Mutating a minibinder against a PadR family protein

The target was the transcription regulator PadR N-terminal domain-containing protein.

Target sequence: MAVNVDNIKAQMRKGILEYCILSIISRGDSYASAIISELKAAEMIVVEGTLYPILTRQKNQGLLSYRWEESPQGPPRKYYTITDLGREYLAALDVAWQEFVTQIGMIRNGSVNR

Starting binder sequence: GIKELAKELKEVVKEMYKAMPEFKDEIKPYLNELLELFKKLVNGEASKLETVDLASNVYEILDLRFYPKLDDDGKEALEKLFNVVQKLEDMQ

Predicted structure:
Amino acid sequence: MAVNVDNIKAQMRKGILEYCILSIISRGDSYASAIISELKAAEMIVVEGTLYPILTRQKNQGLLSYRWEESPQGPPRKYYTITDLGREYLAALDVAWQEFVTQIGMIRNGSVNR
Amino acid sequence: GIKELAKELKEVVKEMYKAMPEFKDEIKPYLNELLELFKKLVNGEASKLETVDLASNVYEILDLRFYPKLDDDGKEALEKLFNVVQKLEDMQ
């Protein structure tokens, strides 16, 4: 009997999606459809209804800013850039993520002593 | 002001329905959301910042999904929607 893990994967991804999005924008200014495409290329399927609330929250937290820019295919779109605060926040998330991965590894490998 | 801008949005919504009849069912939820957002703004039930955030998101979704498929009238109507959002964002 095959085990379907798609729902479990979706739940796991919710916890790191904000980190992934901020990381994408830190590598270069971007807009929503490009972010969706990059996530899809990493096999993380994200729809607009999930993405836009995260972008709005990160902008309101001061981690991102945006400007309206002309698009090759149509009228202006929000073009997001990471702020200095966003870079500080991302650096903290990088540390937290490495600690989390290490902790999970210790548990999975039985390295944690009681 | 905000009341004049809300009236402008209502006219843009009418233009979008006229210009995009083949997409009517698909755009209706988005246009209803826009109308409700501005109604709350006029009634003092939502902030300008929150309204700009949500309305610009709706505009971008409509742009990404429909703009390449639209004729000149549809493109003009969508550009008018952008102008409404930008006017709200530019208000103090």
């Amino acid at each position: 009997m095959a085990v379907n893990v798609d729902n479990i994967k979706a739940q796991m991804r919710k916890g790191i999606l904000e980190y992934c999005i901020l990381s994408i924008i830190s590598r270069g200014d971007s807009y929503a459809s490009a972010i969706i495409s990059e996530l899809k290329a990493a096999e993380m399927i994200v729809v607009e209804g999930t993405l836009y609330p995260i972008l709005t929250r990160q902008k309101n937290q001061g981690l991102l800013s945006y400007r309206w820019e002309e698009s090759p295919q149509g009228p202006p779109r929000k073009y997001y850039t990471i702020t200095d605060l966003g870079r500080e926040y991302l650096a903290a998330l990088d540390v937290a993520w490495q600690e989390f991965v290490t902790q999970i590894g210790m548990i999975r490998n039985g390295s944690v002593n009681r | 002001g905000i009341k004049e801008l809300a009236k402008e949005l209502k006219e843009v919504v009418k233009e979008m329905y006229k210009a995009m009849p083949e997409f009517k069912d698909e755009i209706k939820p988005y246009l209803n959301e826009l109308l409700e957002l501005f109604k709350k703004l006029v009634n003092g039930e939502a902030s300008k910042l929150e309204t700009v955030d949500l309305a610009s998101n709706v505009y971008e979704i409509l742009d990404l999904r429909f703009y390449p498929k639209l004729d000149d009238d549809g493109k003009e109507a969508l550009e008018k929607l952008f102008n409404v959002v930008q006017k709200l964002e530019d208000m103090q």

All structures and binding outcomes here were predicted by computation, and none came from an assay.

The first design changed Y to P at position 59, in the binder's third helix. The tyrosine lay against target W68 and P75 and hydrogen-bonded to the backbone of P76. According to the structural model, the mutation sharply decreased binding relative to the start, which remained the running best. No reliable complex emerged, probably because proline both removed the ring and disturbed the helix.

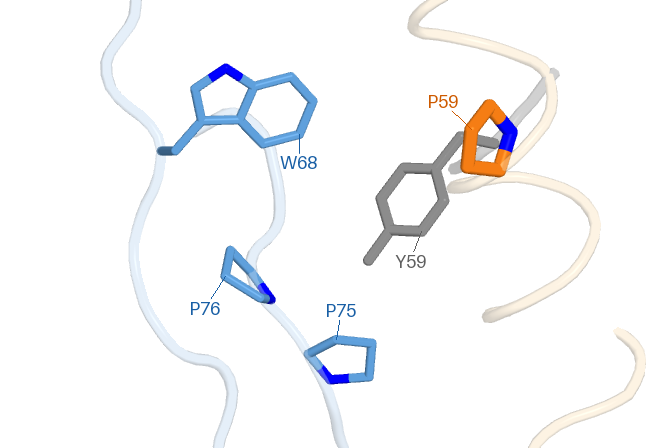
Y to P at position 59, overlaid on the earlier pose, with the old side chain gray, the new one orange, and target W68, P75 and P76 blue. The close-ups each come from a single predicted structure, whose polar contacts are dashed; the description keeps to bonds found in a majority of the models.

In the fourth helix, E to W at position 79 replaced a glutamate that rested on target P75. The prediction was favorable, and this design became the running best. The tryptophan covered both P75 and P76 of the target, and binder Q86 gained a hydrogen bond to target W68. Aromatic rings stack well on proline, which may explain the gain.

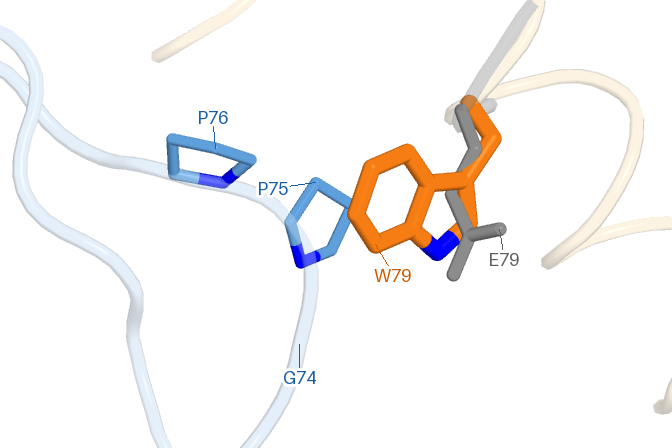
E to W at position 79, beside target G74, P75 and P76.

The next design paired E to S at position 60 with F to L at position 82. Binder E60 contacted target Y52 and K78 and hydrogen-bonded to the K78 backbone, while binder F82 sat against target W68 and P76. Compared with the running best, the pair showed a large loss of predicted affinity. The binder could not be placed with confidence. Either smaller side chain might have fallen short of its partners.

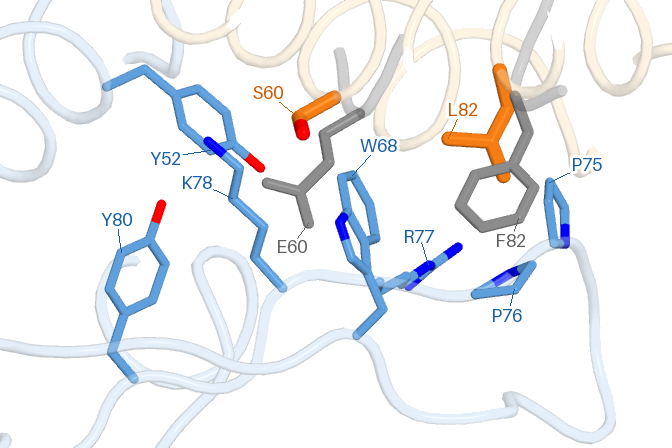
E to S at position 60 and F to L at position 82, with target Y52, W68, P76 and K78 among their neighbors.

E to W at position 89 replaced a fourth-helix glutamate that hydrogen-bonded to target Y66 and W68. From what the model said, this likely diminished binding a great deal. There was no dependable structure to inspect, but tryptophan is bulky and cannot accept hydrogen bonds as a carboxylate does.

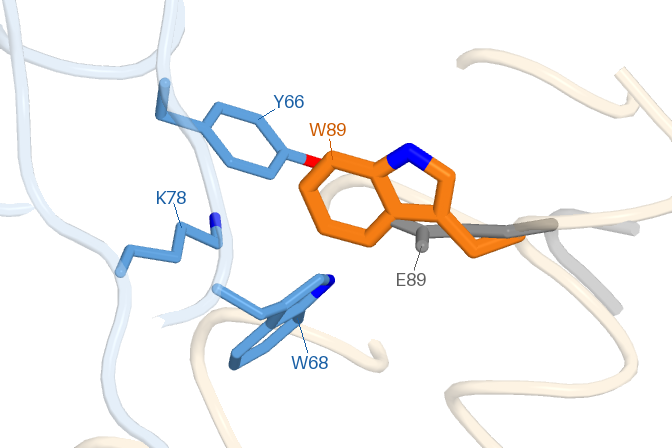
E to W at position 89, overlaid on the earlier pose near target Y66, W68 and K78.

V to L at position 42 altered a second-helix residue with no steady hold on the target. The mutation was neutral for predicted binding and was not kept. Leucine made no lasting contact either, so its extra carbon presumably had little to act on.

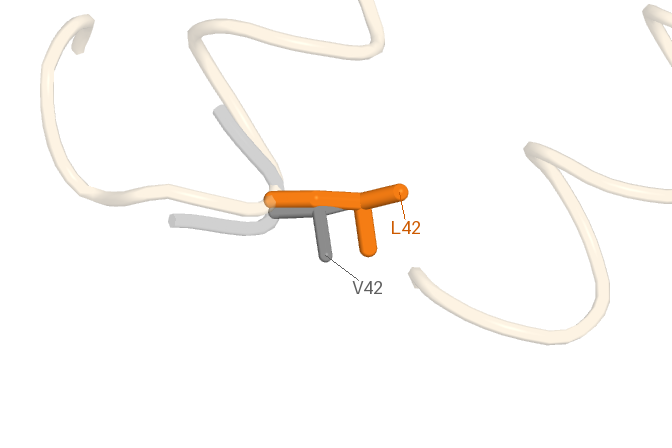
V to L at position 42, with no target residue near enough to draw.

Another design combined D to Q at position 53 with E to M at position 60, both in the third helix. Binder D53 touched target T56, formed a salt bridge with K59 and hydrogen-bonded to N60, while binder E60 engaged target Y52 and K78. The computed outcome, set against the running best, was a heavy loss, with no convincing bound arrangement. Losing two carboxylates plausibly cost polar contacts, though their effects could not be separated.

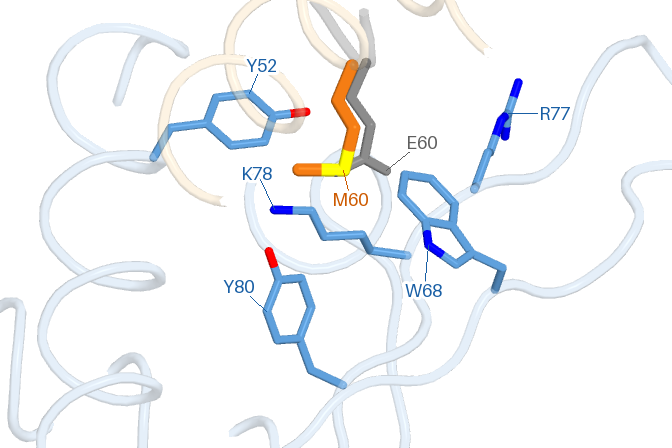
E to M at position 60, overlaid on the earlier pose near target Y52, W68, R77, K78 and Y80.

Q to I at position 86 exchanged the fourth-helix glutamine that hydrogen-bonded to target W68. In the structural model, binding was essentially unaffected, and the glutamine stayed. Isoleucine leaned on the same tryptophan, so nonpolar contact may have made up for the hydrogen bond.

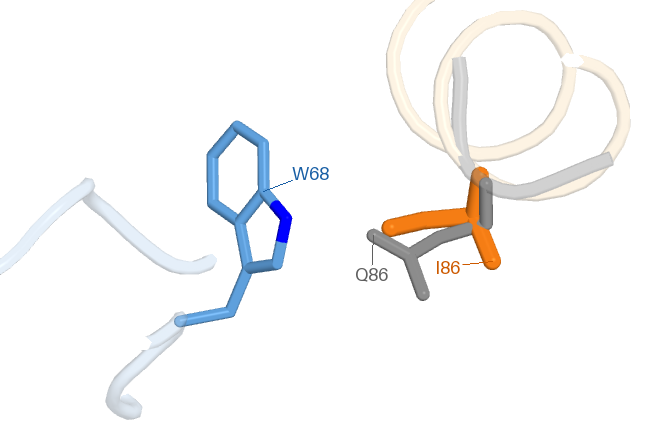
Q to I at position 86, next to target W68.

D to S at position 53 came together with F to Y at position 82. The aspartate had engaged target T56, K59 and N60, and the phenylalanine target W68 and P76. When the pair was evaluated, the prediction was strongly unfavorable, and the binder's placement was uncertain. Serine could not supply a salt bridge and tyrosine added a hydroxyl at a nonpolar contact, so either could have contributed.

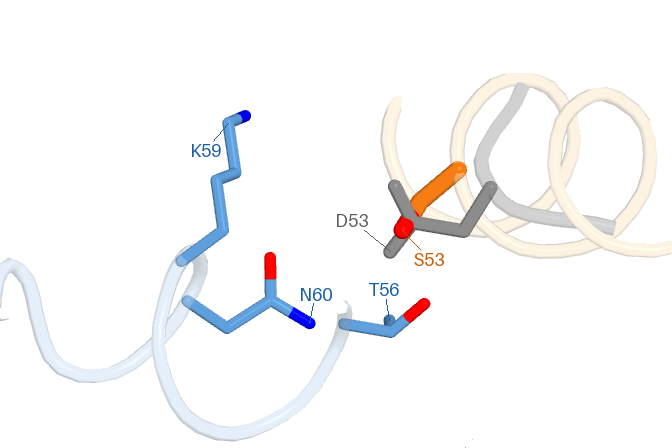
D to S at position 53, facing target T56, K59 and N60.

E to R at position 60 reversed the charge of the residue lying against target Y52 and K78. Relative to the running best, this binder showed a steep drop in modelled affinity and had no trustworthy pose. Arginine would probably be repelled by target K78. Together with the serine and methionine designs, this suggested a need for the glutamate's charge or its hydrogen bond to the target backbone.

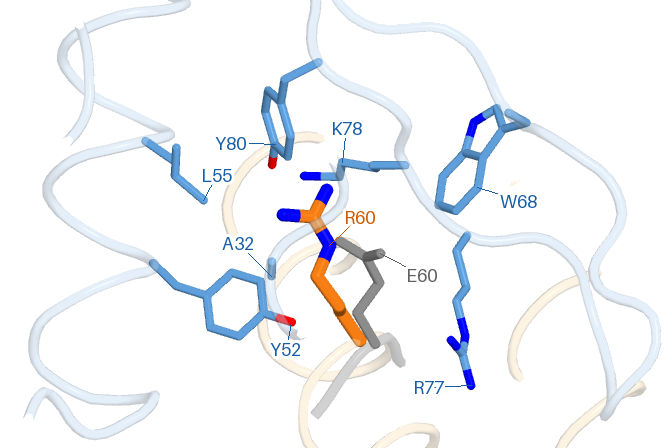
E to R at position 60, overlaid on the earlier pose among target residues including Y52, R77 and K78.

D to A at position 53 trimmed the side chain that met target T56, K59 and N60. The model indicated that this likely weakened binding severely, and it settled on no clear complex. Alanine, serine and glutamine all lack a negative charge, so the lost salt bridge to target K59 was a plausible common cause.

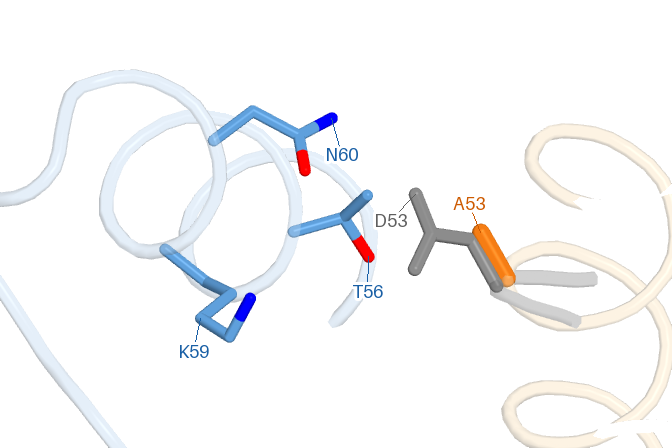
D to A at position 53, with target T56, K59 and N60.

L to I at position 78 reshaped a fourth-helix residue that had no consistent target contact. The mutation was favorable for predicted binding and joined W79 in the running best. Isoleucine only grazed target P75, too little for contacts alone to explain the gain.

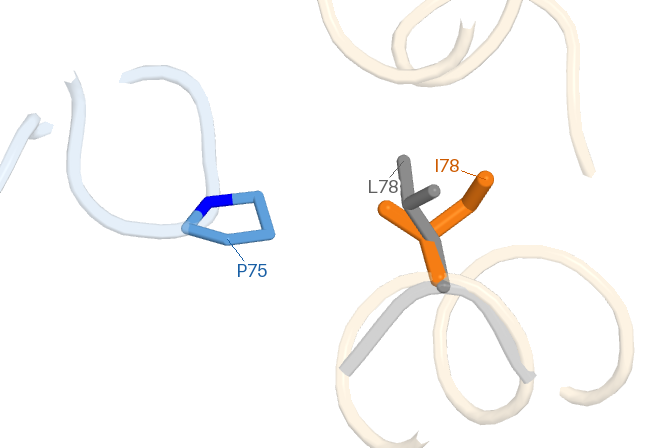
L to I at position 78, near target P75.

The following design carried L to S at position 49 and Q to K at position 86. In the running best, the third-helix leucine brushed target K59 and N60, and the glutamine now only skimmed target W68. The predicted outcome was a gain, and both mutations were carried forward. Serine made no steady contact, while lysine lay against target W68. Lysine's long chain and positive charge can suit an aromatic ring, but neither mutation was tested alone.

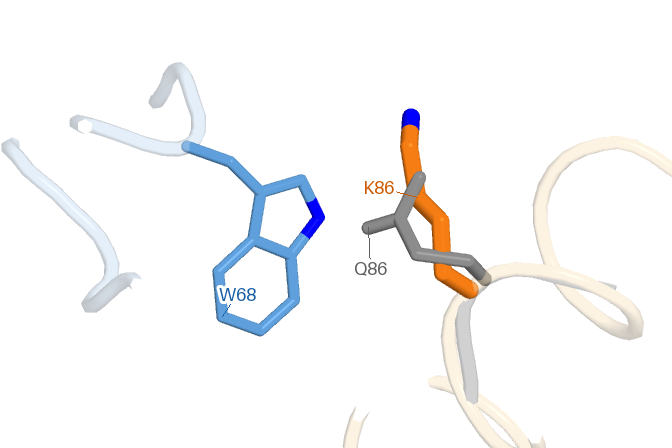
Q to K at position 86, alongside target W68.

Y to L at position 67 replaced a third-helix ring that stretched along target loop residues Q73, G74 and P75. According to the model, binding decreased greatly. Leucine reached only P75 of that loop, suggesting that a broad, flat side chain was needed to cover it.

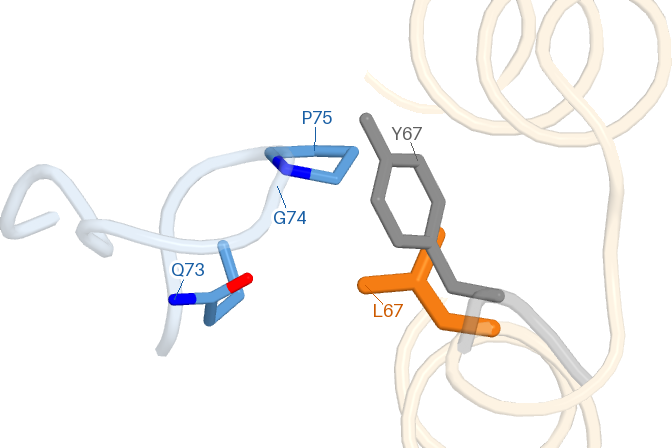
Y to L at position 67, by target Q73, G74 and P75.

L to A at position 64 was combined with Y to F at position 67. The leucine had rested on target S33, and the tyrosine on the target loop from Q73 to P75. The computed verdict was neutral, and the running best stood. Alanine lost touch with target S33, while phenylalanine kept target G74 and P75. The ring at binder position 67 thus appeared to matter more than its hydroxyl.

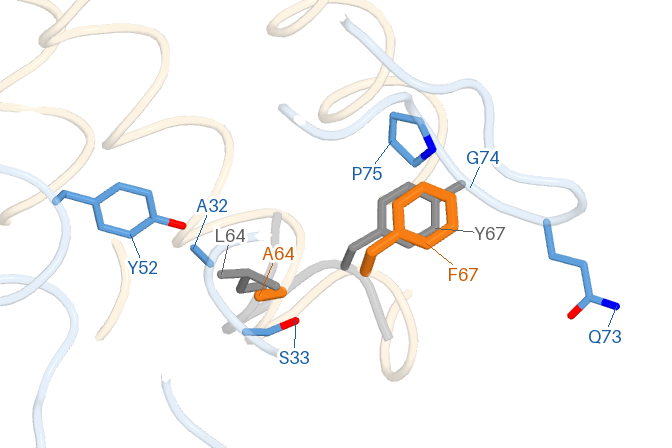
L to A at position 64 and Y to F at position 67, with target residues including S33, Q73, G74 and P75.

I to Y at position 78 enlarged the residue that lightly touched target P75. Compared with the running best, this binder lost predicted affinity. Tyrosine made fuller contact with that proline, so the contacts did not explain the loss. Its bulk may have fitted poorly among the binder's own side chains.

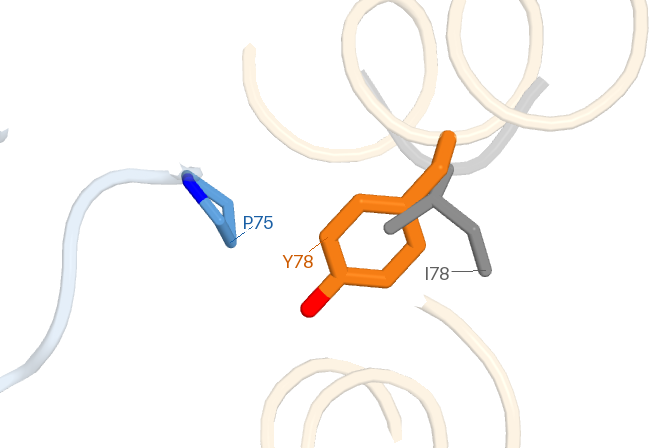
I to Y at position 78, beside target P75.

E to M at position 89 replaced the glutamate that lay against target W68 and hydrogen-bonded to both it and Y66. Going by the model, this likely reduced binding by a wide margin. Methionine still touched target W68 but made neither hydrogen bond, and binder K86 lost its contact with that ring. Elsewhere, binder N57 gained a hydrogen bond and binder E60 a salt bridge to target K78, and binder Y59 settled against target P76. As with tryptophan here, the missing carboxylate seemed the likeliest cause.

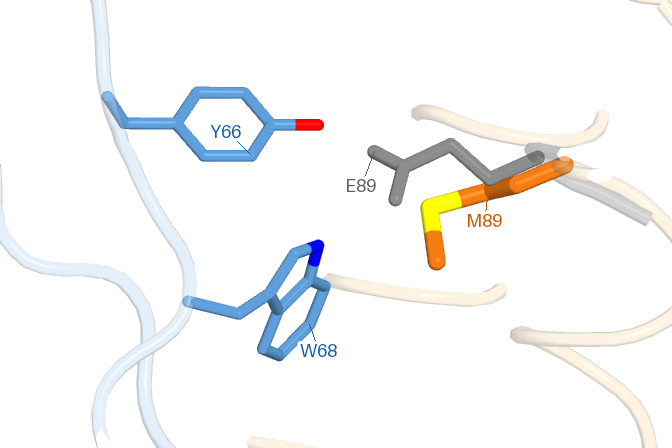
E to M at position 89, facing target Y66 and W68.

F to P at position 82 replaced the fourth-helix ring that sat against target W68 and P76. The mutation was highly unfavorable for predicted binding and was dropped. Proline touched both partners, but binder D53 lost its hydrogen bond to target N60, and binder Y59 came away from target P75. A smaller side chain and a strained helix may have shifted the wider interface.

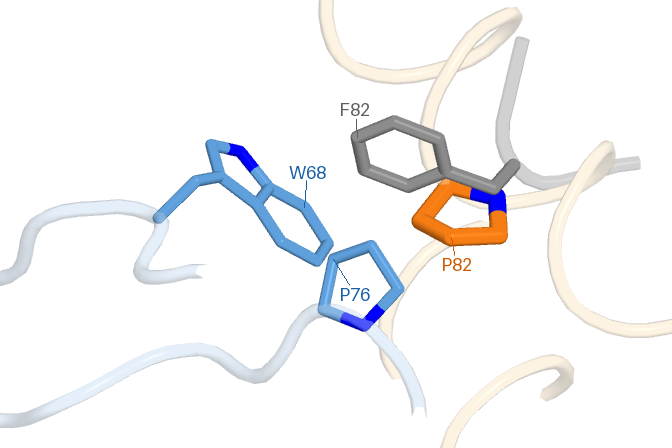
F to P at position 82, with target W68 and P76.

The best design overall carried L to S at position 49, L to I at position 78, E to W at position 79 and Q to K at position 86. It was predicted to bind far better than the start, with a confidently modelled interface.

Final binder sequence: GIKELAKELKEVVKEMYKAMPEFKDEIKPYLNELLELFKKLVNGEASKSETVDLASNVYEILDLRFYPKLDDDGKEAIWKLFNVVKKLEDMQ

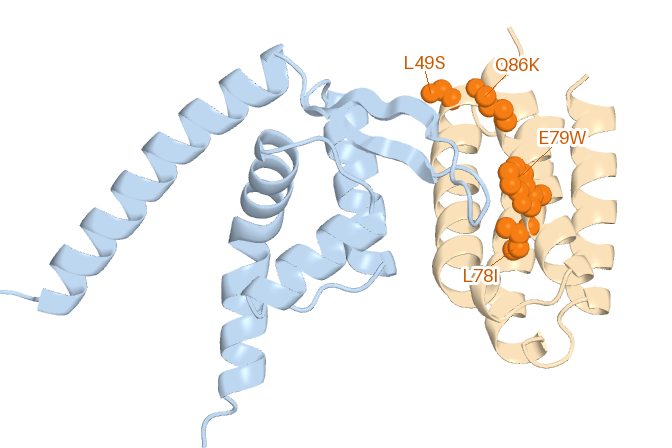
The final complex, with the target pale blue, the binder pale orange, and side chains that differ from the start as orange spheres.

Against this target, the predictions favored acidic anchors and aromatic surfaces on the binder's third and fourth helices. The anchors were binder D53 for target K59 and N60, binder E60 for target Y52 and K78, and binder E89 for target Y66 and W68. Every design that replaced one of them fared far worse in the model.

Around target W68 and the loop from Q73 to P76, the predictions favored rings at binder positions 59, 67, 79 and 82, with tryptophan preferred to glutamate at 79. They also preferred isoleucine to leucine or tyrosine at binder position 78, and favored K86 together with S49. Binder positions 42 and 64 appeared more tolerant. The changes they argued against were neutralizing or reversing an anchor's charge, giving up the ring at position 67, and putting proline into either contact helix.